Side-chain edits to an antibody Fv against an archaeal CRM domain

The target was a CRM domain-containing protein from Archaea.

Target sequence: MGDTSIMSRKVPESIRKEALSHDFQATIRIGKSGITETLLSEIDSQLTSKGIVKIKLNRGLFEKTDIPGVWDYISQETNSILVLARGNVGVLWR

Starting Fv, numbered sequentially along each chain: VH: EVQLLESGGGLVQPGGSLRLSCAASGFNFIFWRMSWVRQAPGKGLEWVSAISPRGGSTYYADSVKGRFTISRDNSKNTLYLQMNSLRAEDTAVYYCAKFIISRGAFDFWGQGTLVTVSS VL: DIVMTQSPDSLAVSLGERATINCKSSQSLYISNFGKDSLAWYQQKPGQPPKLLIYWASYRESGVPDRFSGSGSGTDFTLTISSLQAEDVAVYYCQQSYSYPVTFGQGTKVEIK

This is the structural model for those sequences.
Amino acid sequence: MGDTSIMSRKVPESIRKEALSHDFQATIRIGKSGITETLLSEIDSQLTSKGIVKIKLNRGLFEKTDIPGVWDYISQETNSILVLARGNVGVLWR
Amino acid sequence: EVQLLESGGGLVQPGGSLRLSCAASGFNFIFWRMSWVRQAPGKGLEWVSAISPRGGSTYYADSVKGRFTISRDNSKNTLYLQMNSLRAEDTAVYYCAKFIISRGAFDFWGQGTLVTVSS
Amino acid sequence: DIVMTQSPDSLAVSLGERATINCKSSQSLYISNFGKDSLAWYQQKPGQPPKLLIYWASYRESGVPDRFSGSGSGTDFTLTISSLQAEDVAVYYCQQSYSYPVTFGQGTKVEIK
Repeated sequence: MGDTSIMSRKVPESIRKEALSHDFQATIRIGKSGITETLLSEIDSQLTSKGIVKIKLNRGLFEKTDIPGVWDYISQETNSILVLARGNVGVLWR
Repeated sequence: EVQLLESGGGLVQPGGSLRLSCAASGFNFIFWRMSWVRQAPGKGLEWVSAISPRGGSTYYADSVKGRFTISRDNSKNTLYLQMNSLRAEDTAVYYCAKFIISRGAFDFWGQGTLVTVSS
Repeated sequence: DIVMTQSPDSLAVSLGERATINCKSSQSLYISNFGKDSLAWYQQKPGQPPKLLIYWASYRESGVPDRFSGSGSGTDFTLTISSLQAEDVAVYYCQQSYSYPVTFGQGTKVEIK
């Protein structure tokens, strides 16, 4: 955490293309339990094994105005880079 | 309705200490990076400090590093700024501000609290 | 540190006319993750805190009238008020959030001519 950048580092073009691919499926869904330690551990595990993860939030789980904060929070808690955030769908890379 | 209410400002002598508080309501405080931004009378805006959602990372302007400490208590929805070794040039209105990292912007600011450092 | 320089320092504009404020950064503010520049604009009226107008150089914050628009990229940015209203009398600041320390322009005072 000695990095002065406020936003993420440069994302490789291959990662950006993968994040935008229509074949790239969400493997994590956040439901009624919210953002738990167990959920954060699962995200960390997928980032460790695959490097990239697509996450969907259940509709109505969070206020619309909080959704950007949800993605910022998850990104920071998993030490990952937010590659794509579009409403209830987010892609992280590490 | 989003609210940020700063308190703890006042008159203090050079070398003194002061602790500012910012009470937050109307949003999920724990998700957000928070900052203090100050404005000397008649002057522009100067960012002072920032803290990550769970307090794991803190950042400071060089002008306050080593003298000011930012902290938060998420159970109380409160942001703090401990200011030590105060100098005349620290005189300013201090704003608490909510930062959206992915947009790079402060989307809500409190009304500010005035700190005056004078003999 | 990234230096943010605004021009002019002040300007007087007739009601209904266009006001143009420029902001230049000492380095590029482009963030590859979102393909956006990390540049925001704020309005500050006397005795009030700043209010967010524009983020990502050109995206209008919710509730901001559409007469406010932002443009530019890289190091050169512009805030335009297409038809100045009396309530737009304020000081305007640009702000970079590419890196710490977050820095603001020196401000541009807009007045009615």

Every structure and effect on binding described here was a computational prediction, not a measurement.

1. The first candidate carried heavy-chain R54→Y in CDR-H2, where the arginine formed salt bridges with target E37 and E77 and lay against Y73. The edit was predicted to be strongly harmful, and the starting Fv remained the working design. No reliable binding mode emerged. Lost charge pairing may have contributed, as may the difficulty of fitting a rigid, bulky ring beside Y73.

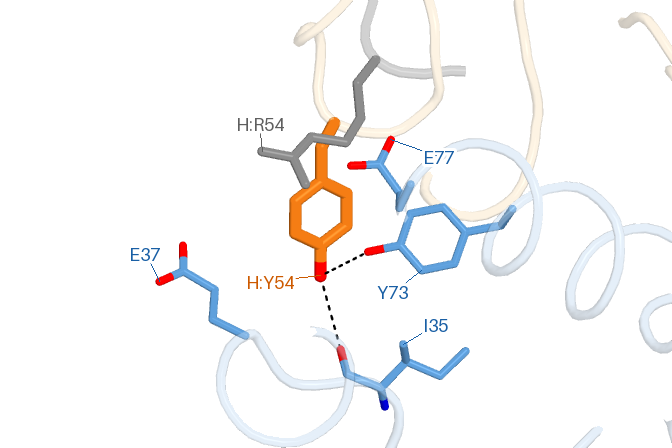
Heavy-chain R54→Y near target E37, Y73 and E77, with the old side chain gray, the new one orange and target residues blue. The close-ups each come from a single predicted structure, whose polar contacts are dashed; only those that persist from model to model count as bonds in the text.

2. Heavy-chain F31→T (CDR-H1) was paired with light-chain N33→Y (CDR-L1). The phenylalanine nestled among target I35, F62, D66, G69, V70 and Y73, while the asparagine touched V11. Computed binding went down sharply, and the pair was dropped. The complex could not be modelled with confidence. Threonine would plausibly underfill the ring's largely hydrophobic pocket, although neither edit was isolated.

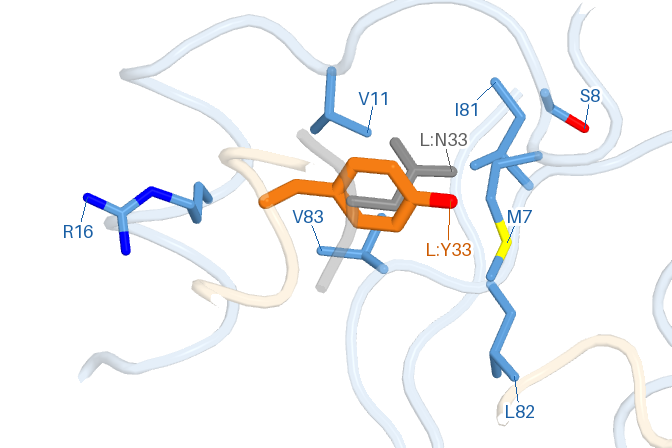
Light-chain N33→Y beside target M7, V11, R16 and L82.

3. Three heavy-chain edits came together: R54→K, I101→L and R103→I. R54 paired with target E37 and E77; in CDR-H3, I101 touched D72 and Q76, and R103 grazed M7 and P68. The set was predicted to be neutral and was not kept. Lysine retained both salt bridges, leucine preserved a backbone hydrogen bond to D72 while also reaching I6, and I103 only brushed M7. Conserving the main interactions probably explained the tolerance.

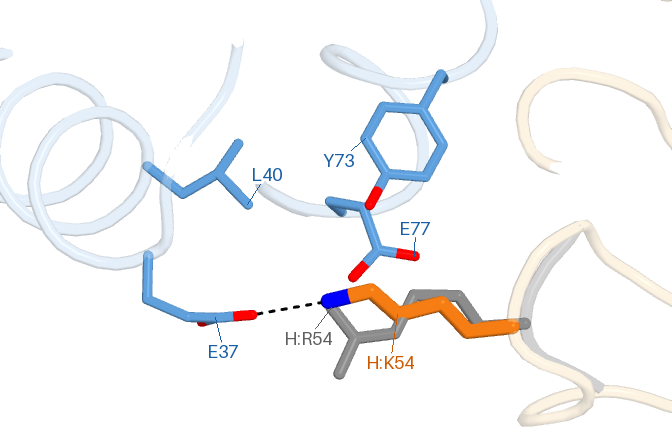
Heavy-chain R54→K with target E37, L40, Y73 and E77.

4. Light-chain N33→T altered a single residue resting against target V11. It was expected to hurt binding and was discarded. The Fv's placement became uncertain, leaving the cause open. Threonine branches close to the backbone and lacks asparagine's amide, and either difference might have disturbed CDR-L1.

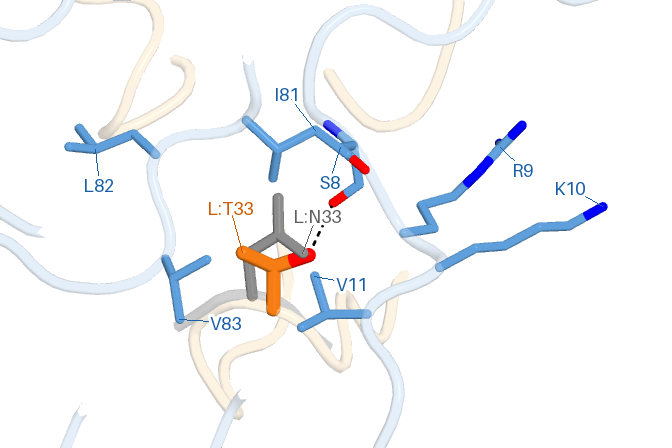
Light-chain N33→T near target V11, I81, L82 and V83.

5. This candidate combined heavy-chain S57→Y, at a CDR-H2 position without lasting target contact, and light-chain S32→E, at a CDR-L1 serine whose backbone hydrogen-bonded to target R16. The pair was predicted to diminish binding and was set aside. No dependable complex was obtained. Glutamate might seem suited to the nearby K10 and R16, but any attraction apparently failed to offset the costs of the two larger side chains.

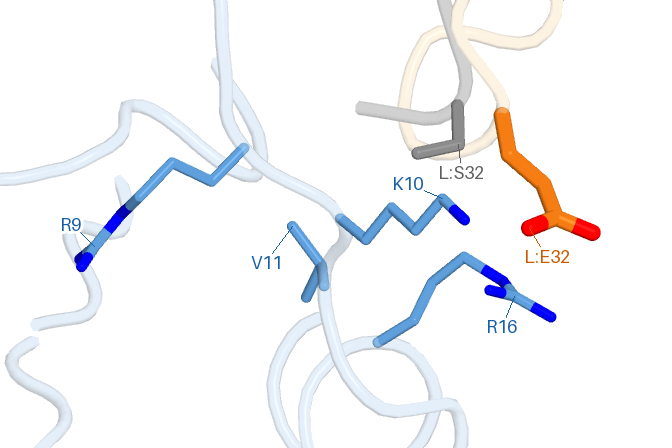
Light-chain S32→E among target R9, K10, V11 and R16.

6. Light-chain I31→L and N33→Y changed the CDR-L1 residues touching target M7 and V11, respectively. Together they were predicted to be deleterious, so the working design stood. The binding mode was unresolved. Tyrosine at position 33 had now appeared in two unfavorable candidates, suggesting a poor fit, though it was never tested alone.

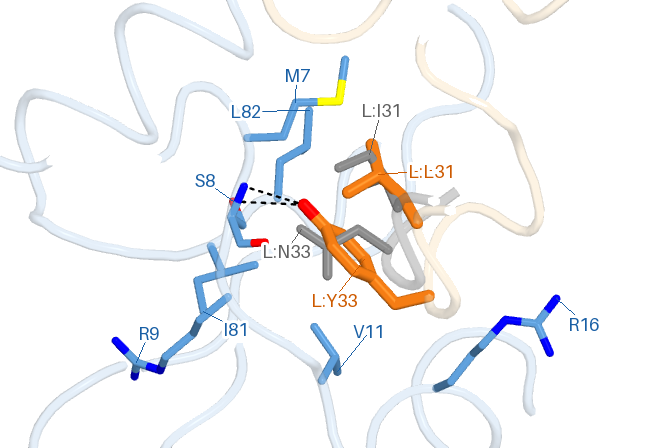
Light-chain N33→Y and I31→L near target M7, V11, R16 and L82.

7. Heavy-chain F31→Y was combined with light-chain I31→V and S99→E. F31 occupied the pocket lined by target I35, F62, V70 and Y73, I31 touched M7, and S99 in CDR-L3 skimmed T4, S5 and I6. Computed binding went down, and none of the edits was retained. Without a trustworthy structure, the added hydroxyl, the shortened hydrophobic side chain and the new negative charge all remained possible causes.

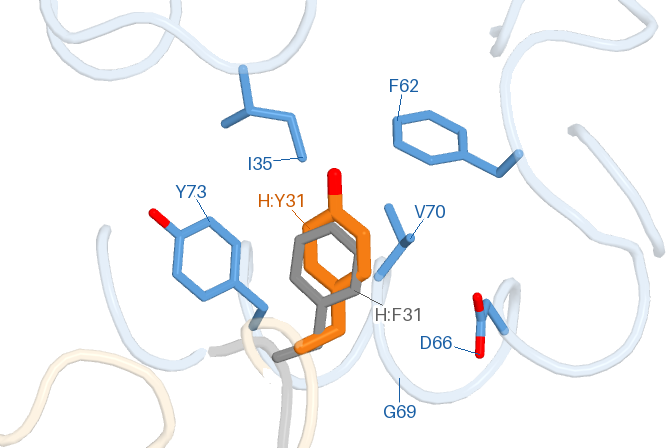
Heavy-chain F31→Y amid target I35, F62, V70 and Y73.

8. Heavy-chain I101→V removed one carbon from a residue that lay against target D72 and Q76 and hydrogen-bonded to D72 through its backbone. The edit was predicted to be beneficial and entered the working design. Valine kept both interactions with D72 but no longer reached Q76. The contacts did not explain the gain; perhaps the shorter side chain let CDR-H3 settle more easily against the helix.

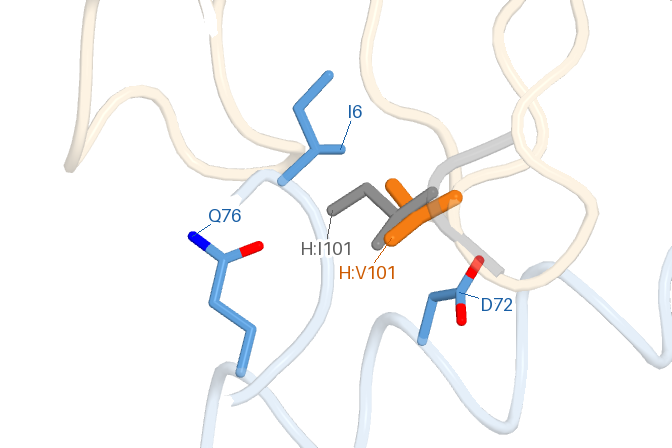
Heavy-chain I101→V beside target I6, D72 and Q76.

9. Heavy-chain W32→F (CDR-H1) accompanied light-chain Y98→I (CDR-L3). The tryptophan covered target T65, D66, P68 and G69, and the tyrosine shared a main-chain hydrogen bond with I6. The pair was predicted to boost binding, and both edits were carried forward. Phenylalanine kept D66 and G69, while isoleucine preserved the main-chain bond, which needs no particular side chain, and touched R9. The backbone of heavy-chain N28 also bonded to D66, and light-chain N33 reached M7. Smaller side chains may have allowed closer seating, but their contributions could not be separated.

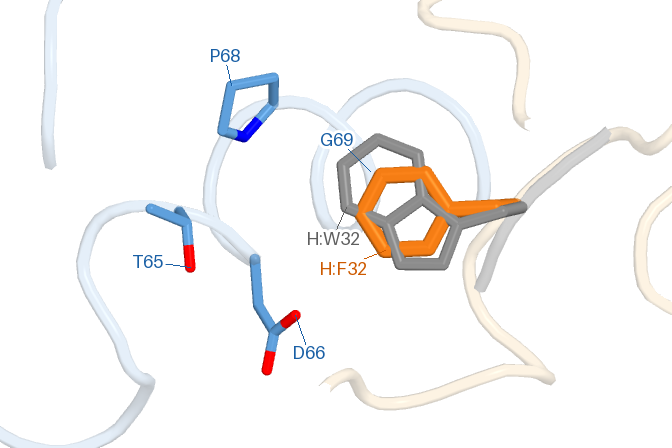
Heavy-chain W32→F over target T65, D66, P68 and G69.

10. Heavy-chain S102→K and R103→S were tested with light-chain Y100→V. The S102 backbone bonded to target D72, R103 lightly touched P68, and Y100 in CDR-L3 lay against I6 while sharing a main-chain bond with T4. The combination was predicted to be very harmful and was rejected. No convincing arrangement was found. Lysine may have crowded the helix despite the nearby acid, or valine may have left I6 poorly covered.

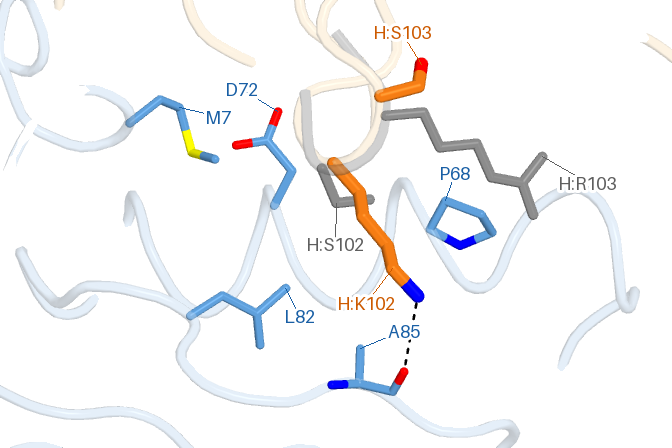
Heavy-chain S102→K and R103→S near target M7, P68 and D72.

11. The next edits were heavy-chain F32→L and light-chain S32→F and F34→S. Heavy-chain F32 contacted target D66 and G69. In CDR-L1, S32 bonded to R16 and the backbone of R9 and V11, and F34 lay across M7 and the strand residues L82, V83 and L84. Computed binding fell steeply, leaving the working design unchanged. The complex was too uncertain to interpret, but removing two contacting rings and a hydrogen-bonding hydroxyl offered several plausible causes.

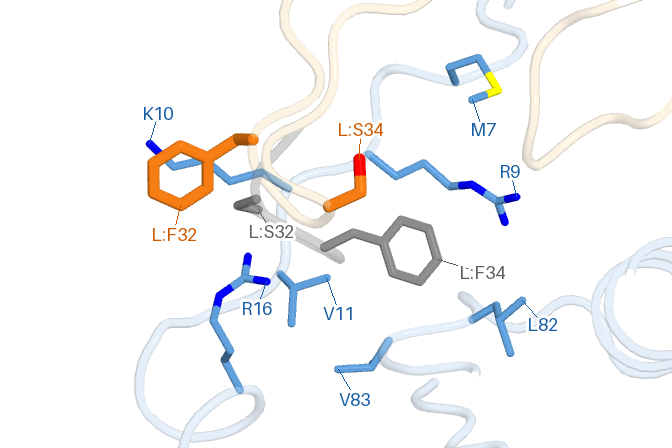
Light-chain S32→F and F34→S with target M7, R9, V11, L82 and V83.

12. Light-chain F34→Y added a hydroxyl to the ring covering target M7, L82, V83 and L84. This edit was expected to hurt and was not adopted. Tyrosine kept M7 and hydrogen-bonded to the L82 backbone but lost the packing along the strand. Light-chain N33 also lost M7, while the backbone of light-chain Y30 gained a bond to R9. The new hydrogen bonds apparently did not repay the lost nonpolar contact.

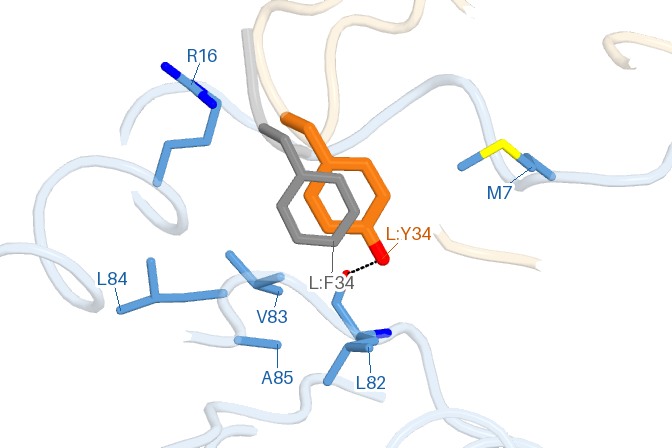
Light-chain F34→Y next to target M7, L82, V83 and L84.

13. Light-chain N33→F and F34→D edited adjacent residues. N33 touched target M7 and V11 and bonded to R16 and the L82 backbone, while F34 covered M7 and L82 through L84. The pair was predicted to be harmless, but offered no gain and was not kept. F33 took over the hydrophobic patch, extending to A85, and D34 touched L84, formed a main-chain bond with V83 and made a salt bridge with R86. Light-chain S28 and S32 gained contacts around target S8 and R9, whereas heavy-chain P53 lost Y73. Covering the patch thus seemed more important than which position supplied the ring.

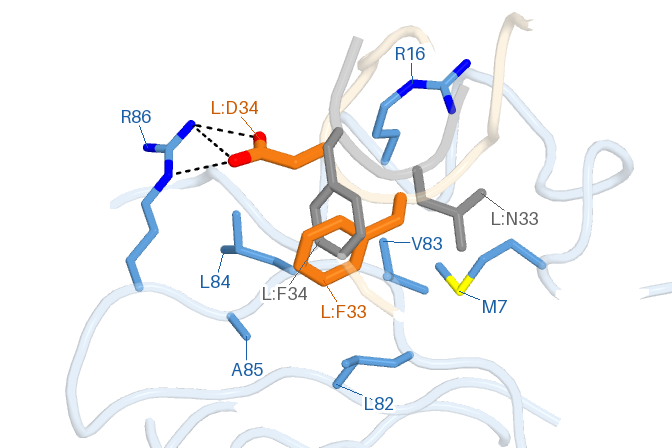
Light-chain N33→F and F34→D along target M7, L82, V83, L84 and R86.

14. Heavy-chain F32→K was joined by light-chain S32→I and S99→K. These replaced the ring over target D66 and G69, the serine bonded to R9, V11 and R16, and a serine at the fringe of T4 through I6. The set was predicted to be severely deleterious and was abandoned. No credible binding mode remained. Lysine may have covered the helix poorly, and isoleucine could not reproduce serine's side-chain hydrogen bonds, but no single edit could be blamed.

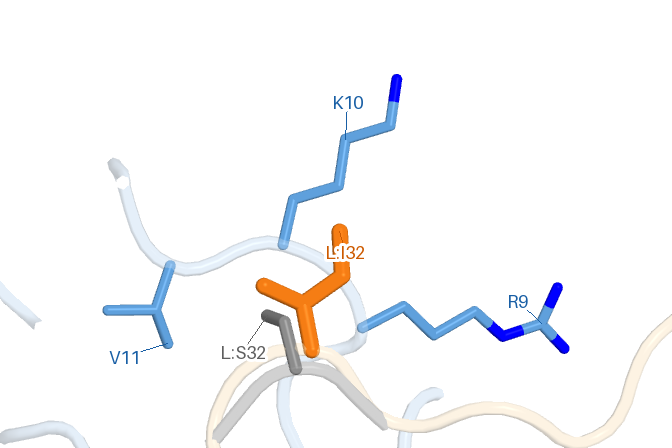
Light-chain S32→I laid onto the earlier design's pose, near target R9, K10 and V11.

15. Heavy-chain F31→Y and R54→P were combined with light-chain G35→L (CDR-L1). F31 filled the pocket of target I35, F62, G69, V70 and Y73, R54 paired with E37 and E77, and G35 scarcely reached R16. The candidate was predicted to be helpful and became the working design. Tyrosine kept the pocket contacts, proline lay against Y73 and E77 without salt bridges, and leucine leaned on R16. In the heavy chain, R33 gained a salt bridge with D72, S52 reached Q76 and P53 reached D72, while V101 and S102 lost their backbone bonds to D72. No edit was isolated, but charge at position 54 was evidently dispensable here, pointing to bulk as the likelier problem in candidate 1. Likewise, F31→Y was acceptable in this setting despite its presence in candidate 7.

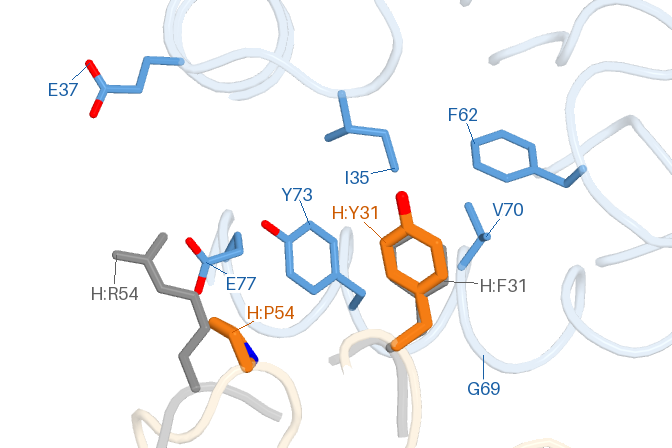
Heavy-chain F31→Y and R54→P with target I35, E37, F62, Y73 and E77.

The best design overall carried heavy-chain F31→Y, W32→F, R54→P and I101→V with light-chain G35→L and Y98→I. Its interface was modelled with confidence, and its predicted binding was far better than that of the starting Fv.

Final sequences: VH: EVQLLESGGGLVQPGGSLRLSCAASGFNFIYFRMSWVRQAPGKGLEWVSAISPPGGSTYYADSVKGRFTISRDNSKNTLYLQMNSLRAEDTAVYYCAKFIVSRGAFDFWGQGTLVTVSS VL: DIVMTQSPDSLAVSLGERATINCKSSQSLYISNFLKDSLAWYQQKPGQPPKLLIYWASYRESGVPDRFSGSGSGTDFTLTISSLQAEDVAVYYCQQSISYPVTFGQGTKVEIK

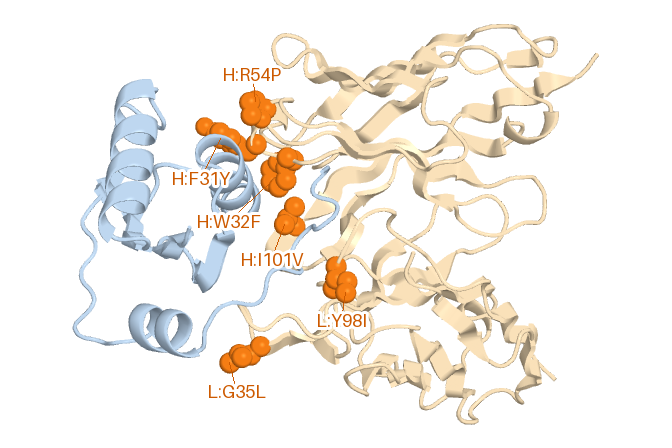
The final complex, with the target pale blue, the binder pale orange and side chains that differ from the start shown as orange spheres.

Against this target, the predictions favored a heavy chain fitted closely to the helix running from D66 to E77. That meant an aromatic ring at heavy-chain 31 in the I35, F62, V70 and Y73 pocket, phenylalanine at 32 over G69, arginine at 33 opposite D72, and a compact valine at 101. Heavy-chain 54 accepted arginine, lysine or proline, but not tyrosine.

In the light chain, the predictions favored phenylalanine at 34, or at 33 with aspartate following, to cover target M7 and the L82 to L84 strand. The best design also kept a small hydrogen-bonding serine at light-chain 32, placed leucine at 35 against R16, and held target I6 and T4 through the main chain at 98 and 100. Threonine at light-chain 33 and tyrosine at 34 were individually disfavored. Combinations that enlarged light-chain S32, charged light-chain S99 or removed a CDR-H1 ring at 31 or 32 also lowered computed binding and were best avoided, although the responsible edits remained uncertain.